The surface this antibody covered was a helical stretch rich in tyrosines and lysines, together with neighbouring loops and the chain's C-terminal tail. It belongs to acylphosphatase-1-like isoform X1 from Diorhabda.

The target sequence: MQSAMEPTRKMSRKRLMSVDFEVFGKVQGPYFKKYTAQVAYSLHLKGWCMNSDRNTLKGVVEGRVSDVESMKNWLKKNDRPQSKIDAAIFSEEKEVDFISYDGFRILI

The starting antibody Fv: VH: QVQLVQSGAEVRKPGASVTVSCKTSGYTFTNYLMVWVRQAPGQGLEWMGVIDPNDGSTYFAQKFKGRVTLTRDTSTSTVFMELSSLRSDDTAIYYCARDSTDYGRVSPQMGWAFWGQGTLVTVSS VL: DIVMTQSPLSLPVTPGEAASISCRSSQSLYFVAGVHLLDWYLQKPGQSPQLLIYLASNRDTGVPHRFSGSGSGTEFTLKISRVEAEDVGVYYCMQEYGDPTFGQGTKVEIK

The two are predicted to dock like this:
């Protein structure tokens, strides 16, 4: 038996987007994952990141369009001394009806 | 409850090496970064480096590059700090501290909330 | 490295009075979304440092509400609204924007 939940008076001011990313460079050290996750958290983004087998950092972020754009900009620029970003590649952004993740995680 | 318990005080001569251990309990060892900080007598705090216990990767302050090594043993939840080519100005209390960021789920917390009790290393000629 | 400068370096206070400690960084500690990578620690006599404030203004778990942090960019302040005897020790600011560095410390003493 399925009970219906009344939706809260849903008022979304912004579209929700999902984008995959992969970051190349000196990004496998302890701090790059930490601060990538902290940026996502600070921007209210959900998703995950992990070190790949190709010595890159890959992941997904989902949230409001403006916050996703801010994240993409952060991932393209490296003004922190602990890492070096050579390139960042992003999938085509996809609009989503709801967020697929309950937080942002660093996968191990 | 989270605990970081360090090995006991050490005395060394210049040119030697020392290893300080930091044994952890009360949390998932591989989910948090571990930093090392030292404090010379009567002085402030100085960050030395960080280790990710999950994969063993490290990053060190330039001052200690080439002299400090961080390793871990996941079976005993222990991090080891080795400082080589000791000099008299390496006399200090050495601390391990756990970063607040949880690799399993990013929390709003940052900073280093849990510290070991400190280990005095004395280097004298 | 980012230089952290604290003032005052010595702060004698009467119990029940307010105290204020400044921390200045040699460059902006702004991270993202209004967040600044600046933390405050207290080292009580004979003890390890303990985290008080993270990200400029957030109290760590169990830290009394008489402690508050504020500031932005390069200027940060730790305030203790009513100093108690247990607040004695050395207060350090620390930045996490670059390779972590601490201020010189501010020694708070009763009277």
């Amino acid at each position: 038996m399925q009970s219906a939940m009344e939706p809260t008076r849903k008022m979304s001011r912004k579209r929700l987007m999902s984008v995959d990313f992969e970051v190349f460079g000196k990004v496998q050290g302890p701090y790059f994952k930490k601060y990538t996750a902290q940026v996502a958290y600070s921007l209210h983004l959900k998703g995950w990141c992990m070190n790949s087998d190709r010595n890159t950092l890959k992941g997904v972020v989902e949230g409001r369009v403006s916050d996703v754009e801010s994240m993409k900009n952060w991932l393209k620029k490296n003004d922190r001394p602990q890492s070096k970003i050579d390139a960042a590649i992003f999938s085509e952004e996809k609009e989503v009806d709801f967020i697929s993740y309950d937080g942002f995680r660093i996968l191990i | 409850q989270v605990q970081l318990v360090q090995s006991g005080a050490e005395v060394r001569k210049p040119g030697a090496s020392v290893t300080v251990s930091c044994k952890t309990s009360g949390y998932t060892f591989t989910n948090y970064l571990m930093v090392w900080v030292r404090q010379a007598p009567g002085q402030g705090l100085e960050w030395m480096g960080v280790i990710d216990p999950n994969d063993g990767s490290t990053y060190f302050a330039q001052k200690f590059k080439g002299r400090v090594t961080l390793t871990r043993d996941t079976s005993t939840s222990t991090v080891f700090m080795e400082l080589s080519s000791l000099r008299s100005d390496d006399t200090a209390i050495y601390y391990c501290a756990r970063d607040s960021t949880d690799y399993g789920r990013v929390s709003p917390q940052m900073g280093w909330a849990f510290w070991g009790q400190g280990t005095l290393v004395t280097v004298s000629s | 490295d980012i230089v952290m400068t604290q003032s005052p370096l010595s702060l004698p206070v009467t119990p029940g009075e307010a105290a204020s400690i400044s921390c200045r960084s040699s460059q902006s500690l702004y991270f993202v979304a209004g967040v600044h990578l600046l933390d405050w620690y207290l080292q009580k006599p004979g003890q390890s440092p303990q985290l008080l404030i993270y990200l400029a203004s957030n109290r760590d778990t169990g830290v009394p509400h008489r402690f508050s942090g504020s500031g932005s960019g390069t200027e940060f302040t730790l305030k203790i609204s009513r100093v108690e005897a247990e607040d004695v020790g050395v207060y350090y600011c620390m930045q996490e924007y670059g390779d972590p560095t601490f201020g010189q410390g501010t020694k708070v003493e009763i009277k």

Numbering runs sequentially along each chain. Structures and binding changes alike were computed, with nothing measured.

We begin with light-chain N58D/G98N. N58 had no steady contact, while G98 made a backbone hydrogen bond to target Q82. With this pair swapped in, the antibody was predicted to bind more strongly. D58 stayed out of contact, N98 rested against target P81, and light-chain D99 took over bonding to Q82. That suggests a better fit for CDR-L3, though neither change was tested alone. Both were carried forward.

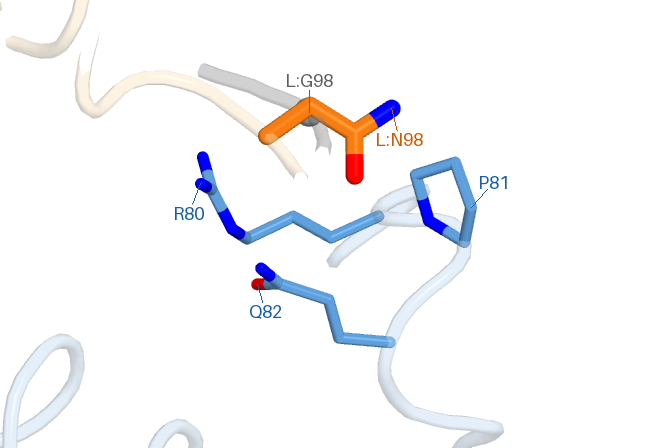
Light-chain G98N beside target R80, P81 and Q82, with the old side chain gray, the new one orange and the target blue. In every panel, a dashed line is a polar contact in that particular model; some don't hold up in repeat predictions, and the text doesn't count them.

Heavy-chain V106I altered a CDR-H3 valine that touched target A37, F104 and I106 and paired with the backbone of F104. Afterwards, the modelled hold was looser than the running best's. The isoleucine lay against target D102 and G103 instead, and heavy-chain R105 lost its salt bridge to D102. One extra carbon apparently pushed the loop out of position.

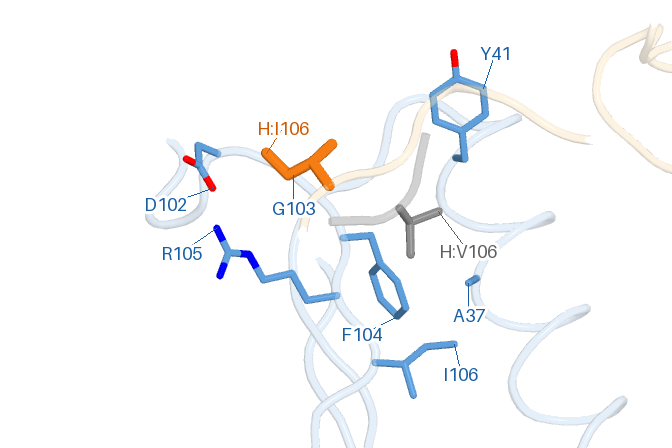
Heavy-chain V106I near target A37, D102, G103 and F104.

In heavy-chain N31D/L33E, both in CDR-H1, the asparagine had no steady partner and the leucine lay against target P30, Y31 and K34. The pair greatly destabilized the predicted complex. D31 only grazed target I108, and E33 kept just P30. A charge was probably unwelcome among those rings, although the aspartate may have contributed.

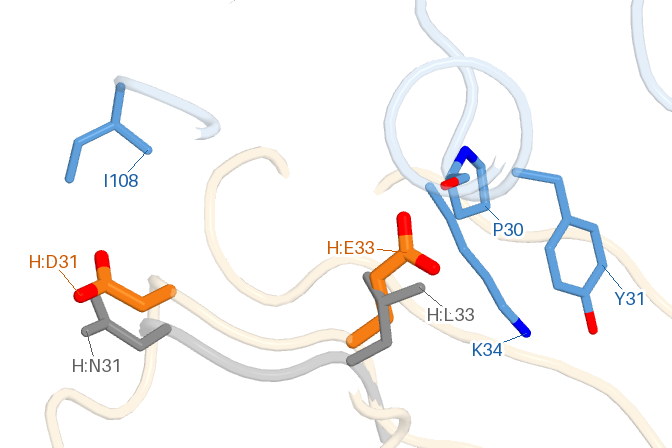
Heavy-chain N31D/L33E with target P30, Y31, K34 and I108.

Next came heavy-chain S57L/P108V. The serine skimmed target Q28, G29 and P30, and the proline sat on target Y41. The result was a weaker predicted binder. L57 met Q28 and V108 still met Y41, so the contacts offered no clear explanation.

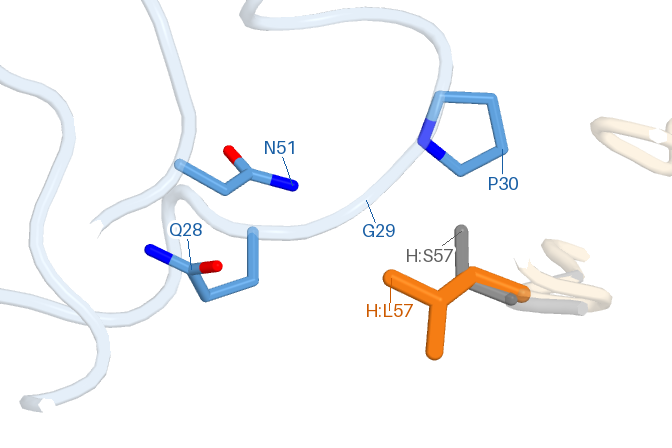
Heavy-chain S57L beside target Q28, G29 and P30.

Heavy-chain Y103A removed a ring lying against target K33, I106 and I108, from a residue that also paired with the I106 backbone. The computed grip became far looser. Alanine made no steady contact, and the neighbouring salt bridge to target D102 disappeared. The tyrosine likely braced CDR-H3 between helix and tail.

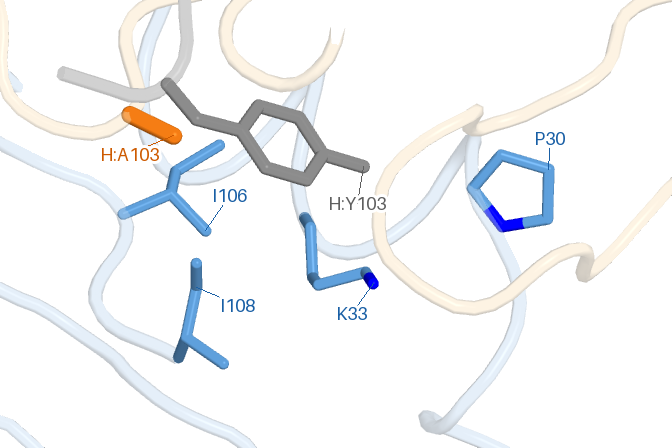
Heavy-chain Y103A near target K33, I106 and I108.

Heavy-chain G104E put a side chain where glycine had offered only a backbone hydrogen bond to target R105. This stabilized the modelled complex. The glutamate formed a salt bridge with that arginine, and opposite charges meeting probably explained the gain. It joined the light-chain pair in the running best.

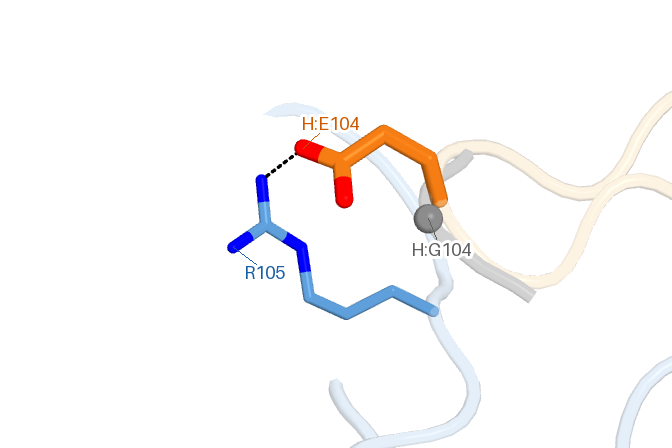
Heavy-chain G104E facing target R105.

Heavy-chain P108W replaced the proline on target Y41 with tryptophan. Predicted binding was about the same as the running best's. The larger ring also lay on Y41, so there seemed to be room for bulk but little reward. Proline stayed.

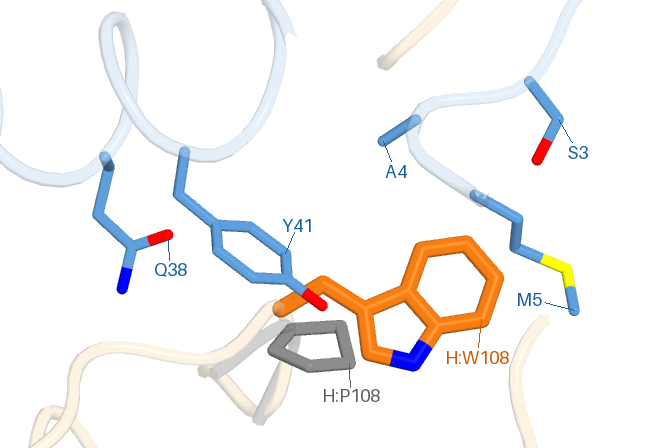
Heavy-chain P108W near target Q38 and Y41.

Heavy-chain D55F/E104S changed two acids. D55, in CDR-H2, had a salt bridge to target K33 and a hydrogen bond to target N51, while E104 paired with target R105. The antibody was then expected to hold on far more loosely. F55 leaned on K33 and target I108, and S104 hardly reached the arginine. Nonpolar contact apparently could not replace the charge pairs, though each change's share was unresolved.

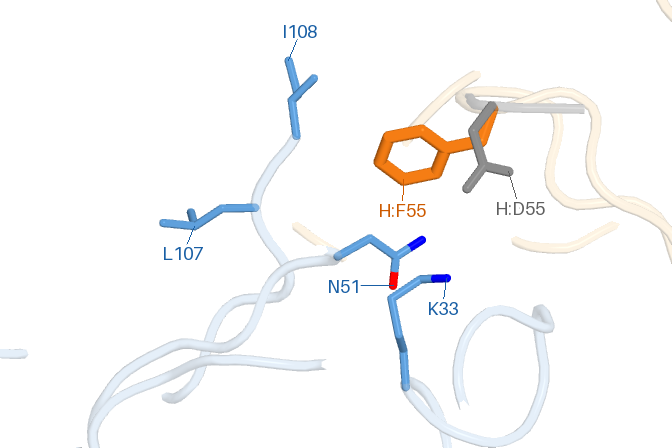
Heavy-chain D55F among target K33, N51 and I108.

Heavy-chain T30I concerned a CDR-H1 threonine that just brushed target I108. It left the computed stability essentially unchanged. Isoleucine made fuller contact with I108, but the very end of the target chain may be too exposed to repay it. The change was not kept.

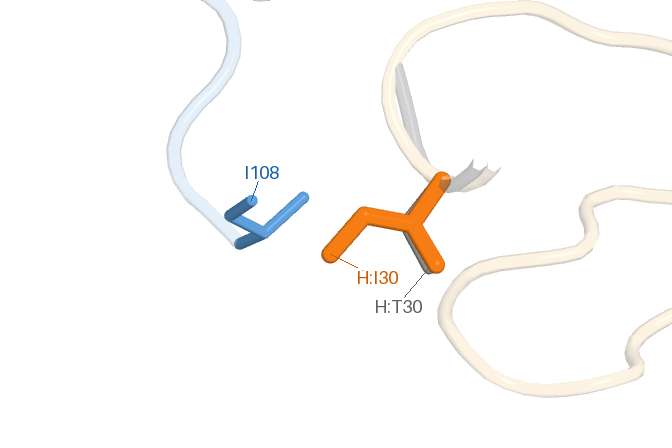
Heavy-chain T30I beside target I108.

Heavy-chain P108Y returned to the proline resting on target Y41. With tyrosine swapped in, predicted binding roughly matched the running best. It too touched Y41, suggesting that any of these rings could serve, and proline again remained.

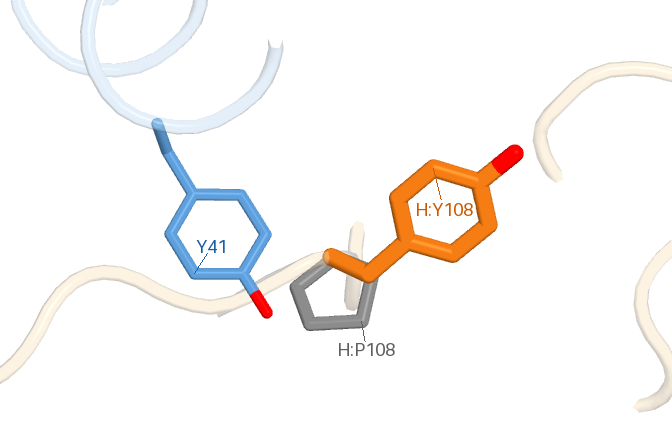
Heavy-chain P108Y against target Y41.

Light-chain V32A shortened a CDR-L1 valine that touched target V39 and L43. The modelled hold was much looser. Alanine still reached V39 but no longer L43. The valine's branches probably covered a small hydrophobic patch that a lone methyl could not.

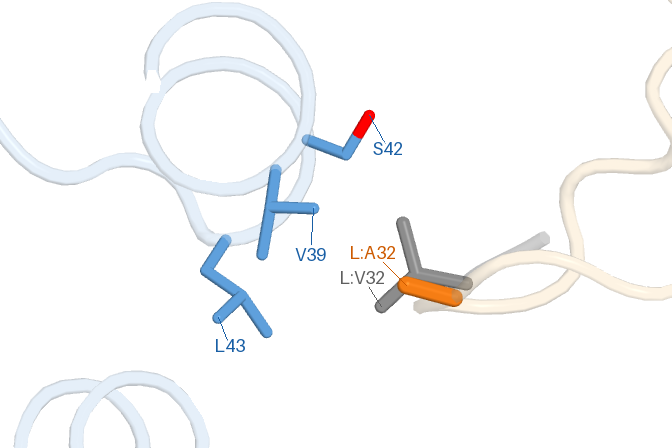
Light-chain V32A near target V39, S42 and L43.

Heavy-chain D99S/R105S replaced CDR-H3 residues that formed salt bridges with target K34 and D102, respectively. Together they strongly destabilized the predicted complex. Both serines made only glancing contact, and heavy-chain T101 lost its hydrogen bond to target Q38. Short, neutral side chains presumably could not satisfy those charges, but the pair did not show which mattered more.

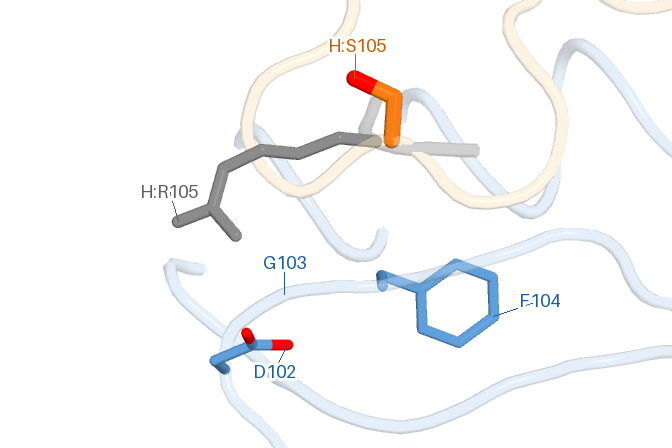
Heavy-chain R105S near target D102, G103 and F104.

In heavy-chain D52Y/N54V, the CDR-H2 aspartate had been paired with target K33 and the asparagine had touched target I108. This mutant came out a far weaker predicted binder. Y52 and V54 touched the same partners, but the salt bridges from heavy-chain positions 52, 55 and 104 were gone. The new side chains may have disturbed charge pairing well beyond their own sites.

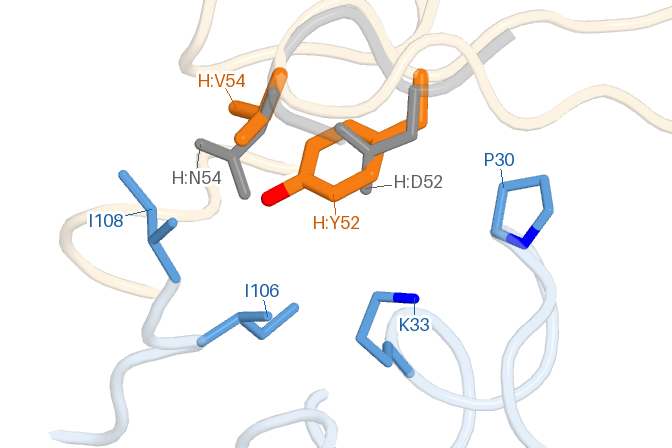
Heavy-chain D52Y/N54V with target P30, K33, I106 and I108.

Another mutant combined heavy-chain S57Y with light-chain F31V. The serine lightly touched target Q28 to P30 and K33, while the phenylalanine lay across target Y35, Q38 and V39. The computed grip was far looser. Y57 met G29 and P30, V31 scarcely reached the target, and heavy-chain L33 and D55 lost contacts. The missing ring, crowding at heavy-chain 57, or both could have been responsible.

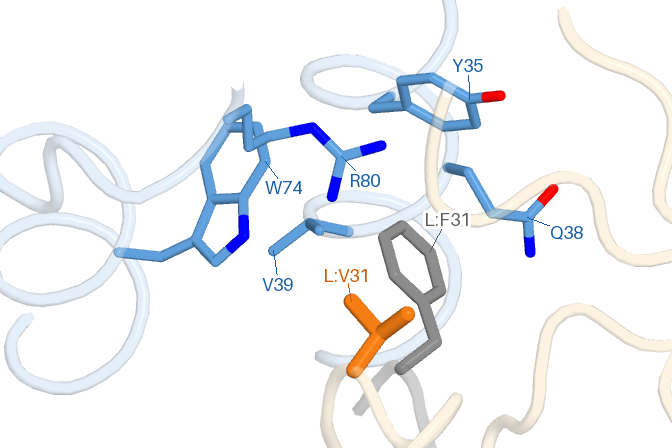
Light-chain F31V near target Y35, Q38, V39 and W74.

The best design overall therefore carried light-chain N58D/G98N and heavy-chain G104E. It was predicted to bind far better than the start, with a confidently modelled interface.

Its sequence: VH: QVQLVQSGAEVRKPGASVTVSCKTSGYTFTNYLMVWVRQAPGQGLEWMGVIDPNDGSTYFAQKFKGRVTLTRDTSTSTVFMELSSLRSDDTAIYYCARDSTDYERVSPQMGWAFWGQGTLVTVSS VL: DIVMTQSPLSLPVTPGEAASISCRSSQSLYFVAGVHLLDWYLQKPGQSPQLLIYLASDRDTGVPHRFSGSGSGTEFTLKISRVEAEDVGVYYCMQEYNDPTFGQGTKVEIK

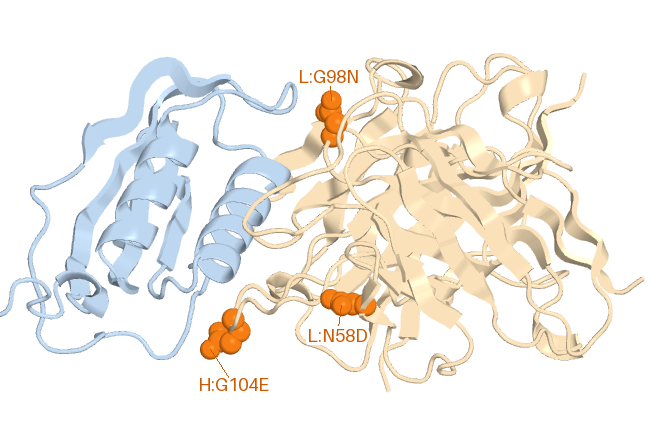
The final complex, target pale blue and antibody pale orange, with side chains that differ from the start as orange spheres.

So what did this target want? On the evidence of single changes, the predictions favored tyrosine at heavy-chain 103 between target K33 and I106, an acid at heavy-chain 104 facing target R105, valine rather than isoleucine at heavy-chain 106, and valine at light-chain 32 covering target V39 and L43.

Paired changes suggested, less directly, keeping acids at heavy-chain 52, 55 and 99 for target K33 and K34, and arginine at heavy-chain 105 for target D102. They also supported leucine at heavy-chain 33, phenylalanine at light-chain 31, and asparagine at light-chain 98 against target P81.

The things to avoid, by these predictions, were neutralizing salt bridges, shrinking hydrophobic anchors, putting charge against target P30 and Y31, and possibly enlarging heavy-chain 57. Extra bulk against target Y41 or at heavy-chain 30 brought no clear predicted gain.